Q: The target is a DUF35 domain-containing protein from Nitrosocosmicus: MSLFDLILQNASYGKLVTSFCVNCNKYMWPPNYICNCCNSKTSLRKIKRVGILLEKTQSNILGREGTFGIGEFGGIRLIGTIKEDVRIGEVIRIHEIGIKNGRLDIKFTILSS

The starting minibinder is: MSEKEKMIYLFEQEKIKAESMLRSAQRALRESGGKDESAKKMIRMLKEMIADYQQFIDDKKAQ

Predicted complex (target, then binder):
């Protein structure tokens, strides 16, 4: 089963995995078999689910109005939906991961204290 | 669709999301008279993400 098959399969189960370079101790998104820093072979690893909201905006994505954010999780940046009242710089978690209409569907939420 | 084609499609959709957000951030920056620092930061991040998504798509199509 290819790296891409595994990522798609995991996403259908609500999990996000991507390439991880053990030598550089970093995740890569999008995935790559080869680390872009050291050229070592990467392995597949679950992303970190707790991160920080870097930015947010109102946008119309594929006919859907909403608040969308960029979150950073273990050094990678992901786009997901977020409640309008979550502030830039807050600690967030990935609440849902899935595939909807052939699209990756990620929802963030504030990490409750 | 094959699994390769599915992965290309997924990252094409991620690129489309990023491009939509980029247009929104660029509009916000223009409306602020170039003063919205948050929009500037968003624009930089989105351009980097779009470039990464495009590189992935190009690499997969070349296989």
């Amino acid at each position: 089963m290819s790296l891409f098959d595994l990522i798609l399969q995991n996403a259908s189960y609500g999990k996000l995995v991507t390439s991880f370079c053990v030598n550089c101790n970093k995740y890569m998104w999008p995935p790559n078999y080869i680390c872009n820093c050291c050229n070592s072979k990467t392995s597949l690893r679950k992303i970190k689910r707790v991160g920080i909201l870097l930015e947010k905006t109102q946008s119309n994505i594929l006919g859907r109005e909403g608040t969308f954010g960029i979150g950073e999780f273990g050094g990678i940046r992901l786009i997901g939906t977020i409640k309008e009242d979550v502030r830039i710089g807050e600690v967030i978690r990935i609440h849902e991961i899935g595939i909807k209409n052939g699209r990756l569907d990620i929802k963030f939420t504030i990490l409750s204290s | 669709m094959s699994e390769k084609e599915k992965m290309i499609y997924l990252f094409e959709q991620e690129k489309i999301k990023a491009e939509s957000m980029l247009r929104s951030a660029q509009r916000a920056l223009r409306e602020s008279g170039g003063k919205d620092e948050s929009a500037k930061k968003m624009i930089r991040m989105l351009k980097e993400m779009i470039a990464d998504y495009q590189q992935f798509i190009d690499d997969k199509k070349a296989q």

A: Every structure and outcome here comes from prediction rather than measurement.

Q: Do p.Phe11Trp and p.Met21Thr make this a weaker binder?

A: Yes, it is predicted to be weaker. In the parent, these first-helix residues cover largely nonpolar patches: Phe11 meets target Trp29, Pro30 and Pro31, and Met21 meets target Thr57, Ile61, Phe68, Gly69 and Ile79. The design sits differently, with Trp11 on target Ile70 and Ile79 and Thr21 hardly engaged.

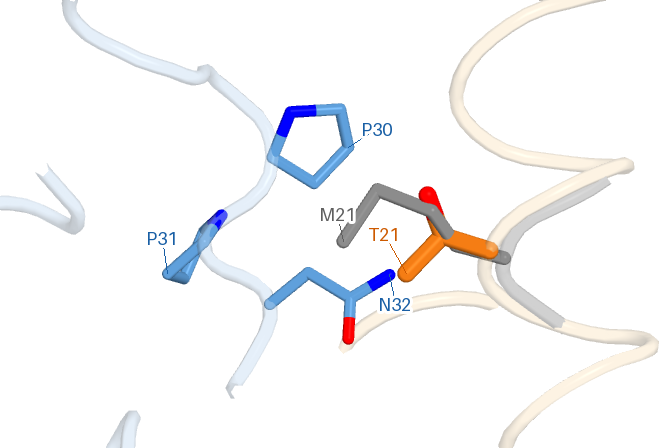
p.Met21Thr near target Pro30, Pro31 and Asn32, with the parent overlaid on the new pose (old side chain gray, new orange, target blue). Here and below, any dashes link polar atoms that lie close in one sampled model; the description keeps to bonds found in a majority of the models.

Q: Does the p.Tyr9His, p.Lys41Gln design show enhanced affinity over the parent?

A: No, predicted affinity is greatly diminished. The binder shifts, and its position 9 loses target Gly102. Position 41, in the second helix, goes from grazing target Glu55 to resting on target Ser2.

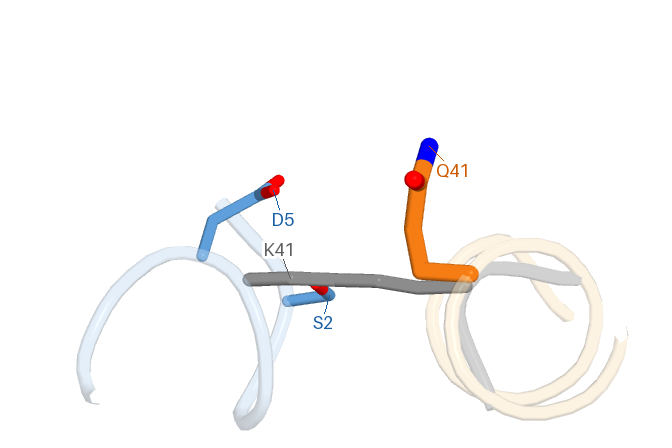
p.Lys41Gln near target Ser2 and Asp5, with the parent overlaid on the new pose.

Q: Would p.Leu10Ala, p.Ser20Lys, p.Asp52Trp and p.Tyr53His hurt how the binder sticks?

A: Yes, they are predicted to hurt badly. The parent's Leu10 lies against target Arg103 and Leu104, and its Tyr53 against target Pro30. Trimming that packing may matter, but the design cannot be placed reliably.

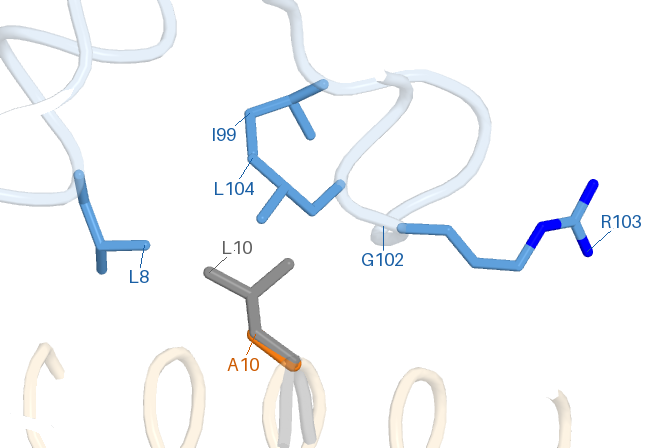
p.Leu10Ala overlaid on the parent's pose, near target Arg103 and Leu104.

Q: With p.Lys6His, p.Lys17Arg, p.Met21Glu and p.Ser38Asp, should we expect improvement?

A: No, expect a steep decline. No dependable pose emerges. In the parent's arrangement, binder Glu21 would bring charge into a nonpolar patch, and Asp38 would face target Glu55 with like charge where Ser38 offers a hydrogen bond. Either could contribute.

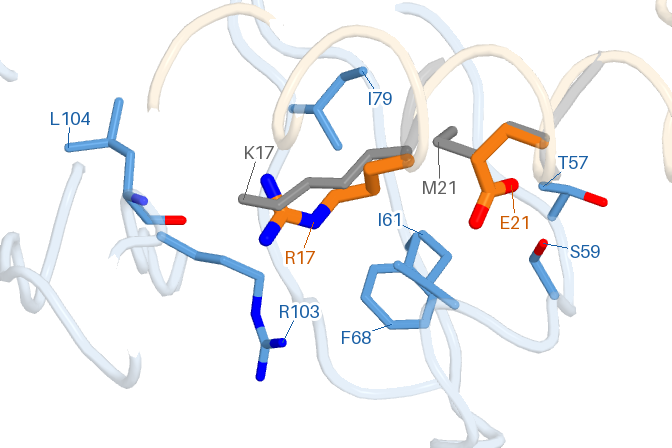
p.Met21Glu and p.Lys17Arg overlaid on the parent's pose, near target Ile61, Ile79 and Leu104.

Q: Do p.Leu10Glu, p.Met21Gln, p.Ser38Asn and p.Lys41Arg weaken binding?

A: Yes, predicted binding is far weaker. Two hydrophobic contact residues, binder Leu10 and Met21, turn polar together. That is a plausible cost, though the new contacts are uncertain.

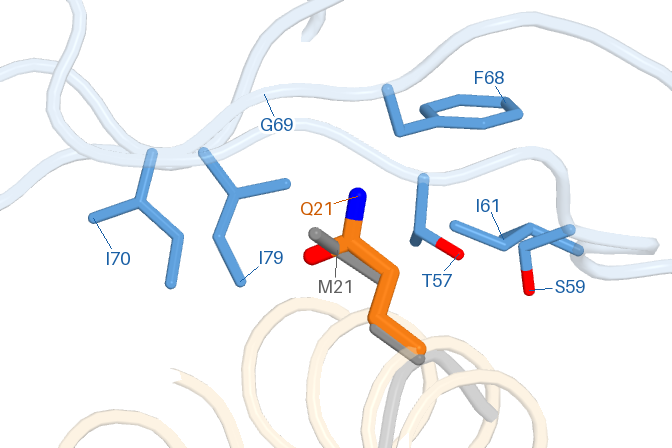
p.Met21Gln overlaid on the parent's pose, near target Ile61, Phe68 and Ile79.

Q: Does p.Leu10Glu alone enhance affinity?

A: No, computed affinity falls sharply. Glu10 trades packing against target Arg103 and Leu104 for a salt bridge to target Arg77, while binder Tyr9 and Glu14 lose target Gly102 and Leu104, respectively. The charge pair apparently cannot repay the lost packing.

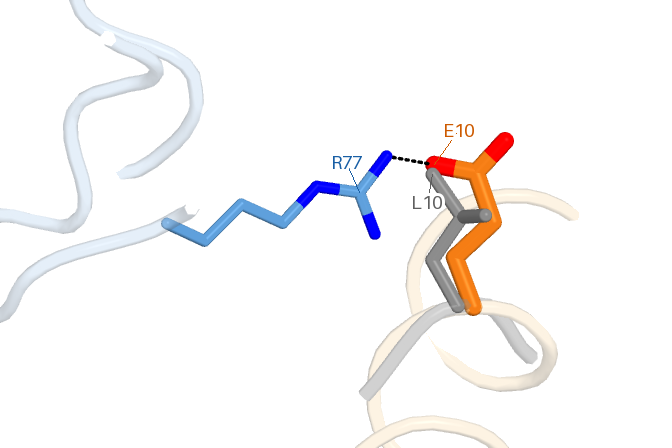
p.Leu10Glu near target Arg77, with the parent overlaid on the new pose.

Q: Would p.Ala18Tyr hurt binding?

A: Yes, it is predicted to hurt severely. Ala18, in the binder's first helix, only brushes target Ile79. There may be no room for a ring, though no trustworthy pose confirms that.

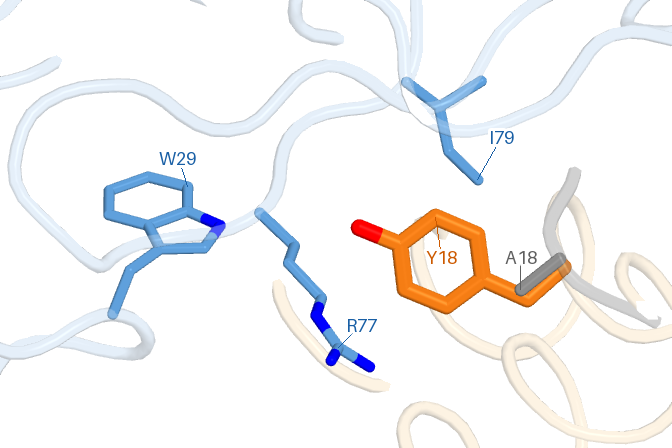
p.Ala18Tyr with target Trp29, Arg77 and Ile79.

Q: If we introduce p.Glu3Gly, p.Met7Glu, p.Met21Ala and p.Met42Tyr, should the binder improve?

A: No, expect a decline. The binder repositions: its residue 7 leaves target Phe4, Ile7 and Leu8 for the like-charged Glu55, while its residue 42 moves from around target Ile70 to Phe4 and Pro31. Binder Gly3 and Ala21 make little contact. Losing three packed methionines may explain the move.

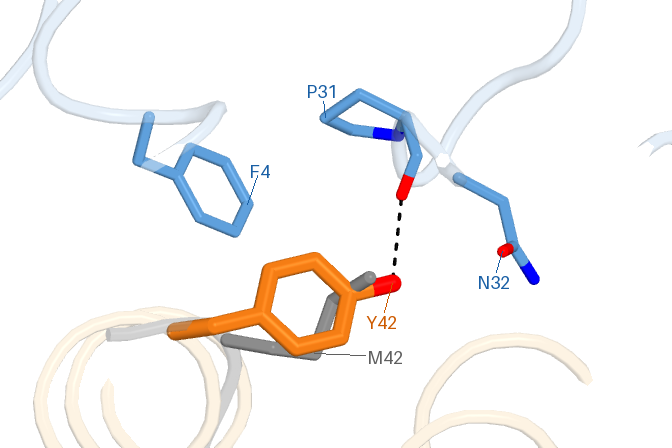
p.Met42Tyr near target Phe4 and Pro31, with the parent overlaid on the new pose.

Q: Do p.Lys41Asn, p.Met45Val, p.Glu48Asp and p.Phe56Met make a weaker binder?

A: Yes, much weaker in prediction. Along the parent's second helix, Met45 touches target Leu54 and Ile70, Glu48 pairs with target Arg77, and Phe56 covers target Phe4, Pro30 and Pro31. Smaller replacements might fall short of these partners, but their placement is unresolved.

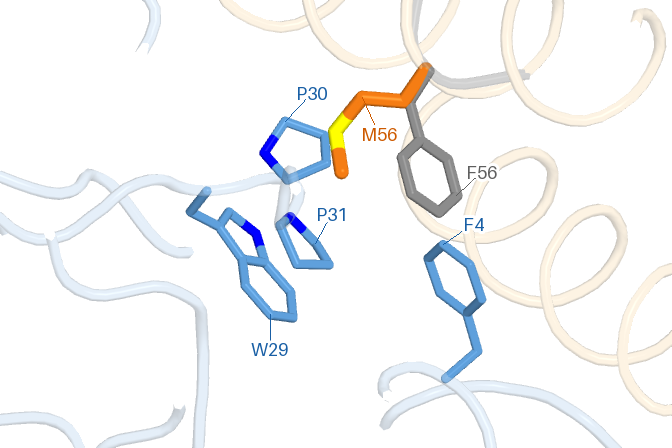
p.Phe56Met overlaid on the parent's pose, near target Phe4, Pro30 and Pro31.

Q: Does the design with p.Phe11His, p.Glu14Phe, p.Ile16Val and p.Ser38Ala gain affinity?

A: No, modelled affinity drops steeply. The substitutions put a more polar ring where binder Phe11 meets target Trp29 and remove the hydroxyl that bonds to target Glu55. Without a reliable pose, the cause stays open.

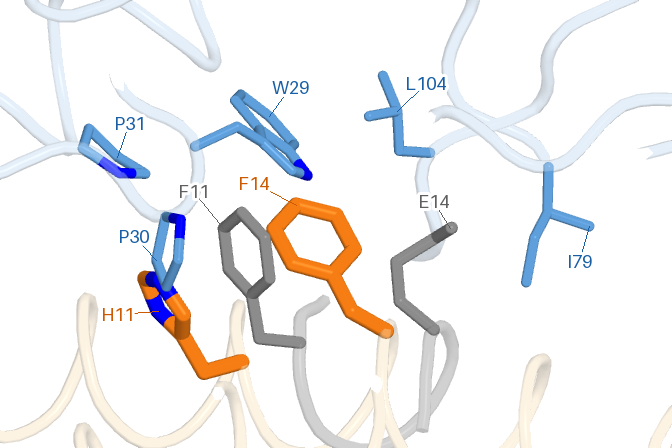
p.Phe11His and p.Glu14Phe with target Trp29, Pro30 and Leu104.

Q: Would p.Ser38Asn and p.Met45Phe hurt the binder's grip?

A: Yes, heavy damage is predicted. In a changed pose, binder position 38 leaves target Glu55 for Ser2, and position 45 leaves the target's Leu54 patch for Phe4, Trp29 and Pro31. The bulkier pair may fit the original site poorly.

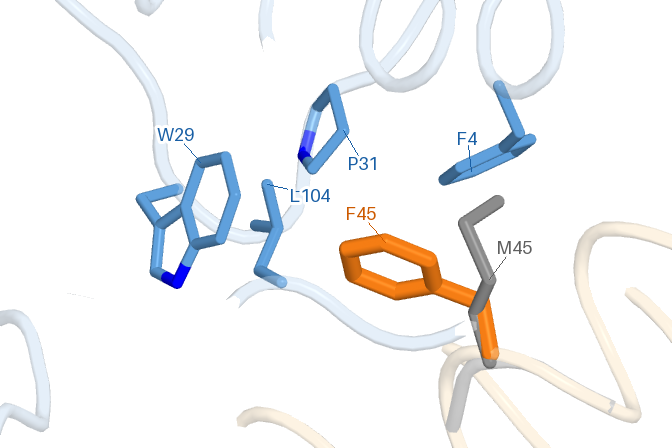
p.Met45Phe near target Phe4, Trp29 and Pro31, with the parent overlaid on the new pose.

Q: Should we expect improvement from p.Leu10Tyr?

A: Yes, a large improvement is expected, and this design becomes the parent. Binder Tyr10 keeps target Arg103 and exchanges Leu104 for Phe4, Leu8 and Gly102, so its ring probably helps by bridging two target segments. Binder Ser20, Ser24 and Lys41 also gain packing, though Lys17 loses target Ile79.

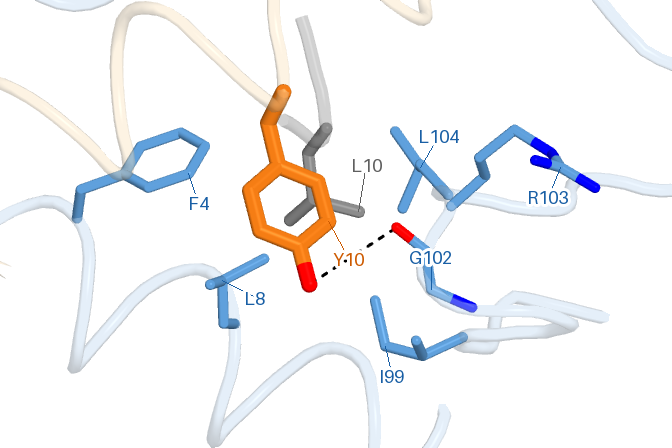
p.Leu10Tyr with target Phe4, Leu8, Gly102 and Arg103.

Q: Does p.Met21Arg weaken binding?

A: Yes, predicted binding is much weaker. The patch around target Ile61, Phe68 and Ile79 accommodates methionine but presumably disfavors a buried charge. No convincing pose is found.

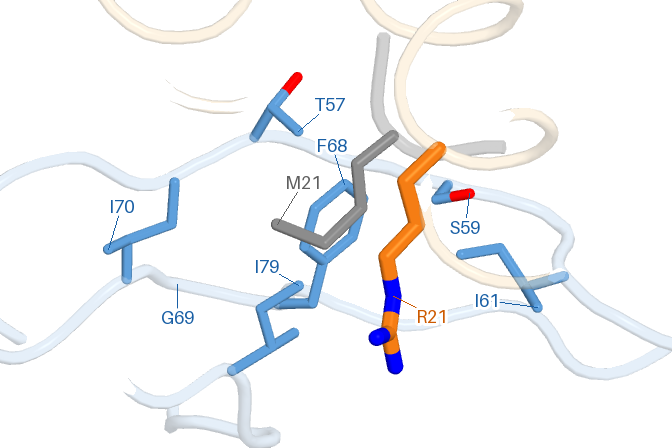
p.Met21Arg with target Ile61, Phe68 and Ile79.

Q: Does p.Lys41Gln alone enhance affinity?

A: No, computed affinity is greatly diminished. Binder Gln41 still touches target Glu55 and adds a hydrogen bond, but binder Ile16 and Ser20 lose target Leu62 and Ile61. Lysine's positive charge may suit this acidic neighbor better.

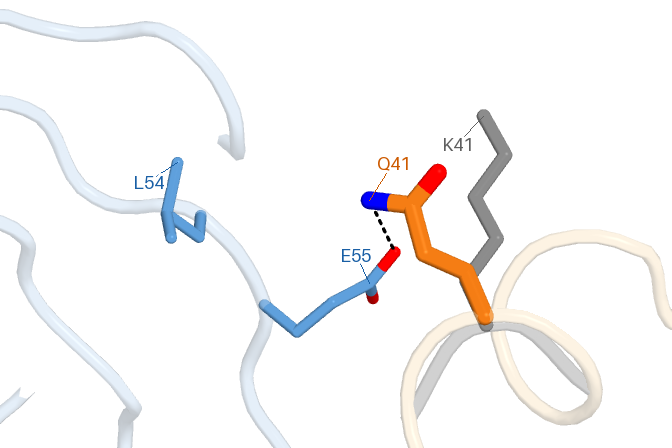
p.Lys41Gln with target Leu54 and Glu55.

Q: Would p.Glu14Arg hurt binding?

A: Yes, it should hurt badly. The parent's Glu14 rests against target Leu104. Arginine adds length and reverses the charge, but its placement is uncertain and the contacts do not explain the loss.

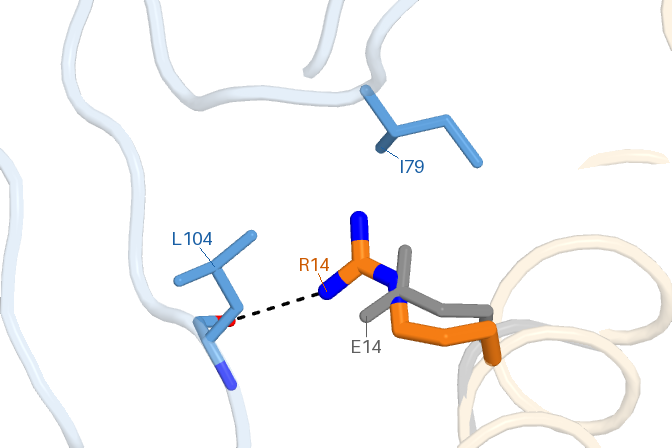
p.Glu14Arg with target Ile79 and Leu104.

Q: If we introduce p.Glu3Asp and p.Met42Leu, should the binder improve?

A: Yes, improvement is expected, and both carry forward. Binder Asp3 adds a hydrogen bond to target Ser2, despite lying near the target's like-charged Asp5. Binder Leu42 keeps target Glu55, Thr57 and Ile70 but releases Lys56. Either the new bond or leucine's fit could be responsible.

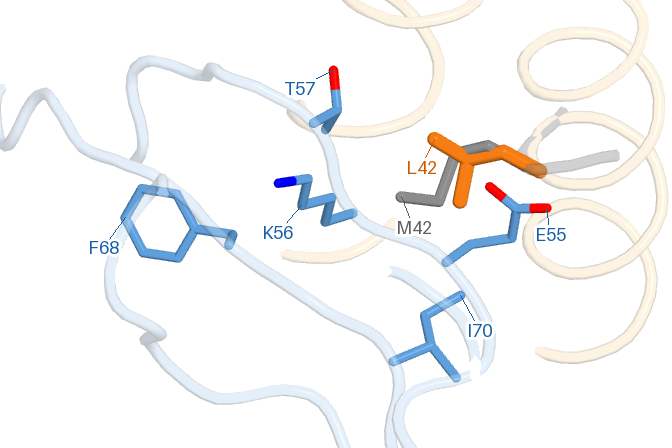
p.Met42Leu with target Glu55, Thr57 and Ile70.

Q: Does p.Lys6Ile make a weaker binder?

A: No, predicted binding is about unchanged, and the parent stays. Binder Ile6 keeps target Leu8 but loses Phe4 and a salt bridge to Asp5, suggesting those two contacts are dispensable or offset.

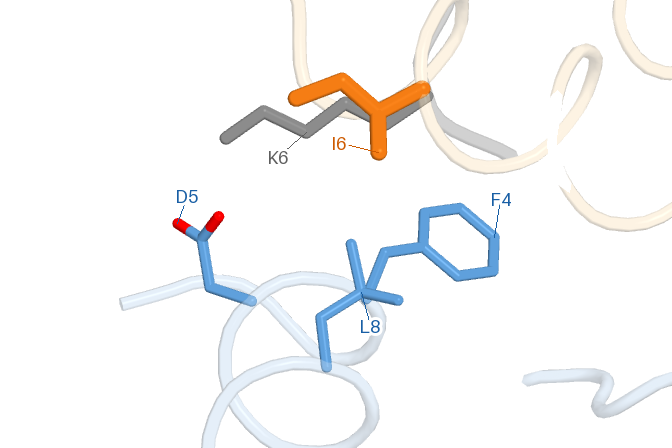
p.Lys6Ile with target Phe4, Asp5 and Leu8.

Q: Does the design with p.Asp3Ala, p.Tyr10Leu, p.Met45Ile and p.Tyr53Phe show enhanced affinity?

A: Yes, predicted affinity is enhanced, and all four are kept. Binder Ala3 exchanges target Ser2 for Phe4 and Asp5, without like-charge repulsion. The restored Leu10 trades tyrosine's broad contacts for target Leu104. Binder Ile45 keeps target Leu54, Ile70 and Arg77 but loses Glu55, and binder Phe53 stays on target Pro30. Binder Lys4, Met7 and Met21 gain packing. Charge relief may help, but no substitution is isolated.

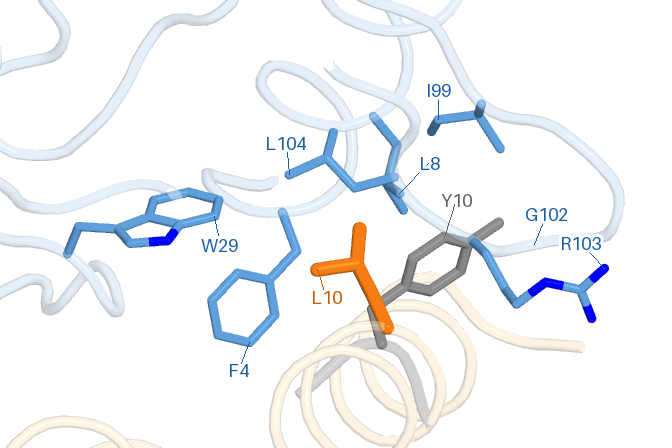
p.Tyr10Leu with target Phe4, Leu8, Arg103 and Leu104.

Q: Which design is best overall?

A: That last one, predicted to bind far better than the start. It carries p.Glu3Ala, p.Met42Leu, p.Met45Ile and p.Tyr53Phe: MSAKEKMIYLFEQEKIKAESMLRSAQRALRESGGKDESAKKLIRILKEMIADFQQFIDDKKAQ

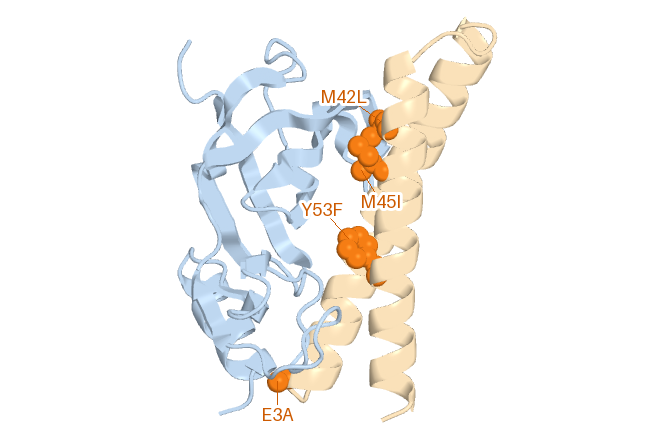
The final complex, with target pale blue, binder pale orange and side chains changed from the start as orange spheres.

Q: What does this target want from a binder?

A: The predictions favor a broad hydrophobic face across both helices. Binder Met7, Phe11, Phe53 and Phe56 cover the region around target Phe4 and Pro30, while binder Met21, Leu42, Ile45, Leu46 and Met49 gather around target Ile70. Binder position 10 favors a sizable uncharged side chain: tyrosine beats leucine as a single substitution, though the best design has leucine.

Polar contacts complete the modelled interface: binder Lys17 bonds to the backbone of target Leu104, Ser24 to target Ser59, Ser38 to target Glu55, and Glu48 to target Arg77. In the binder, the predictions favor keeping Ala18 small, Met21 nonpolar and Lys41 positive, and avoiding glutamate at position 10 and arginine at 14.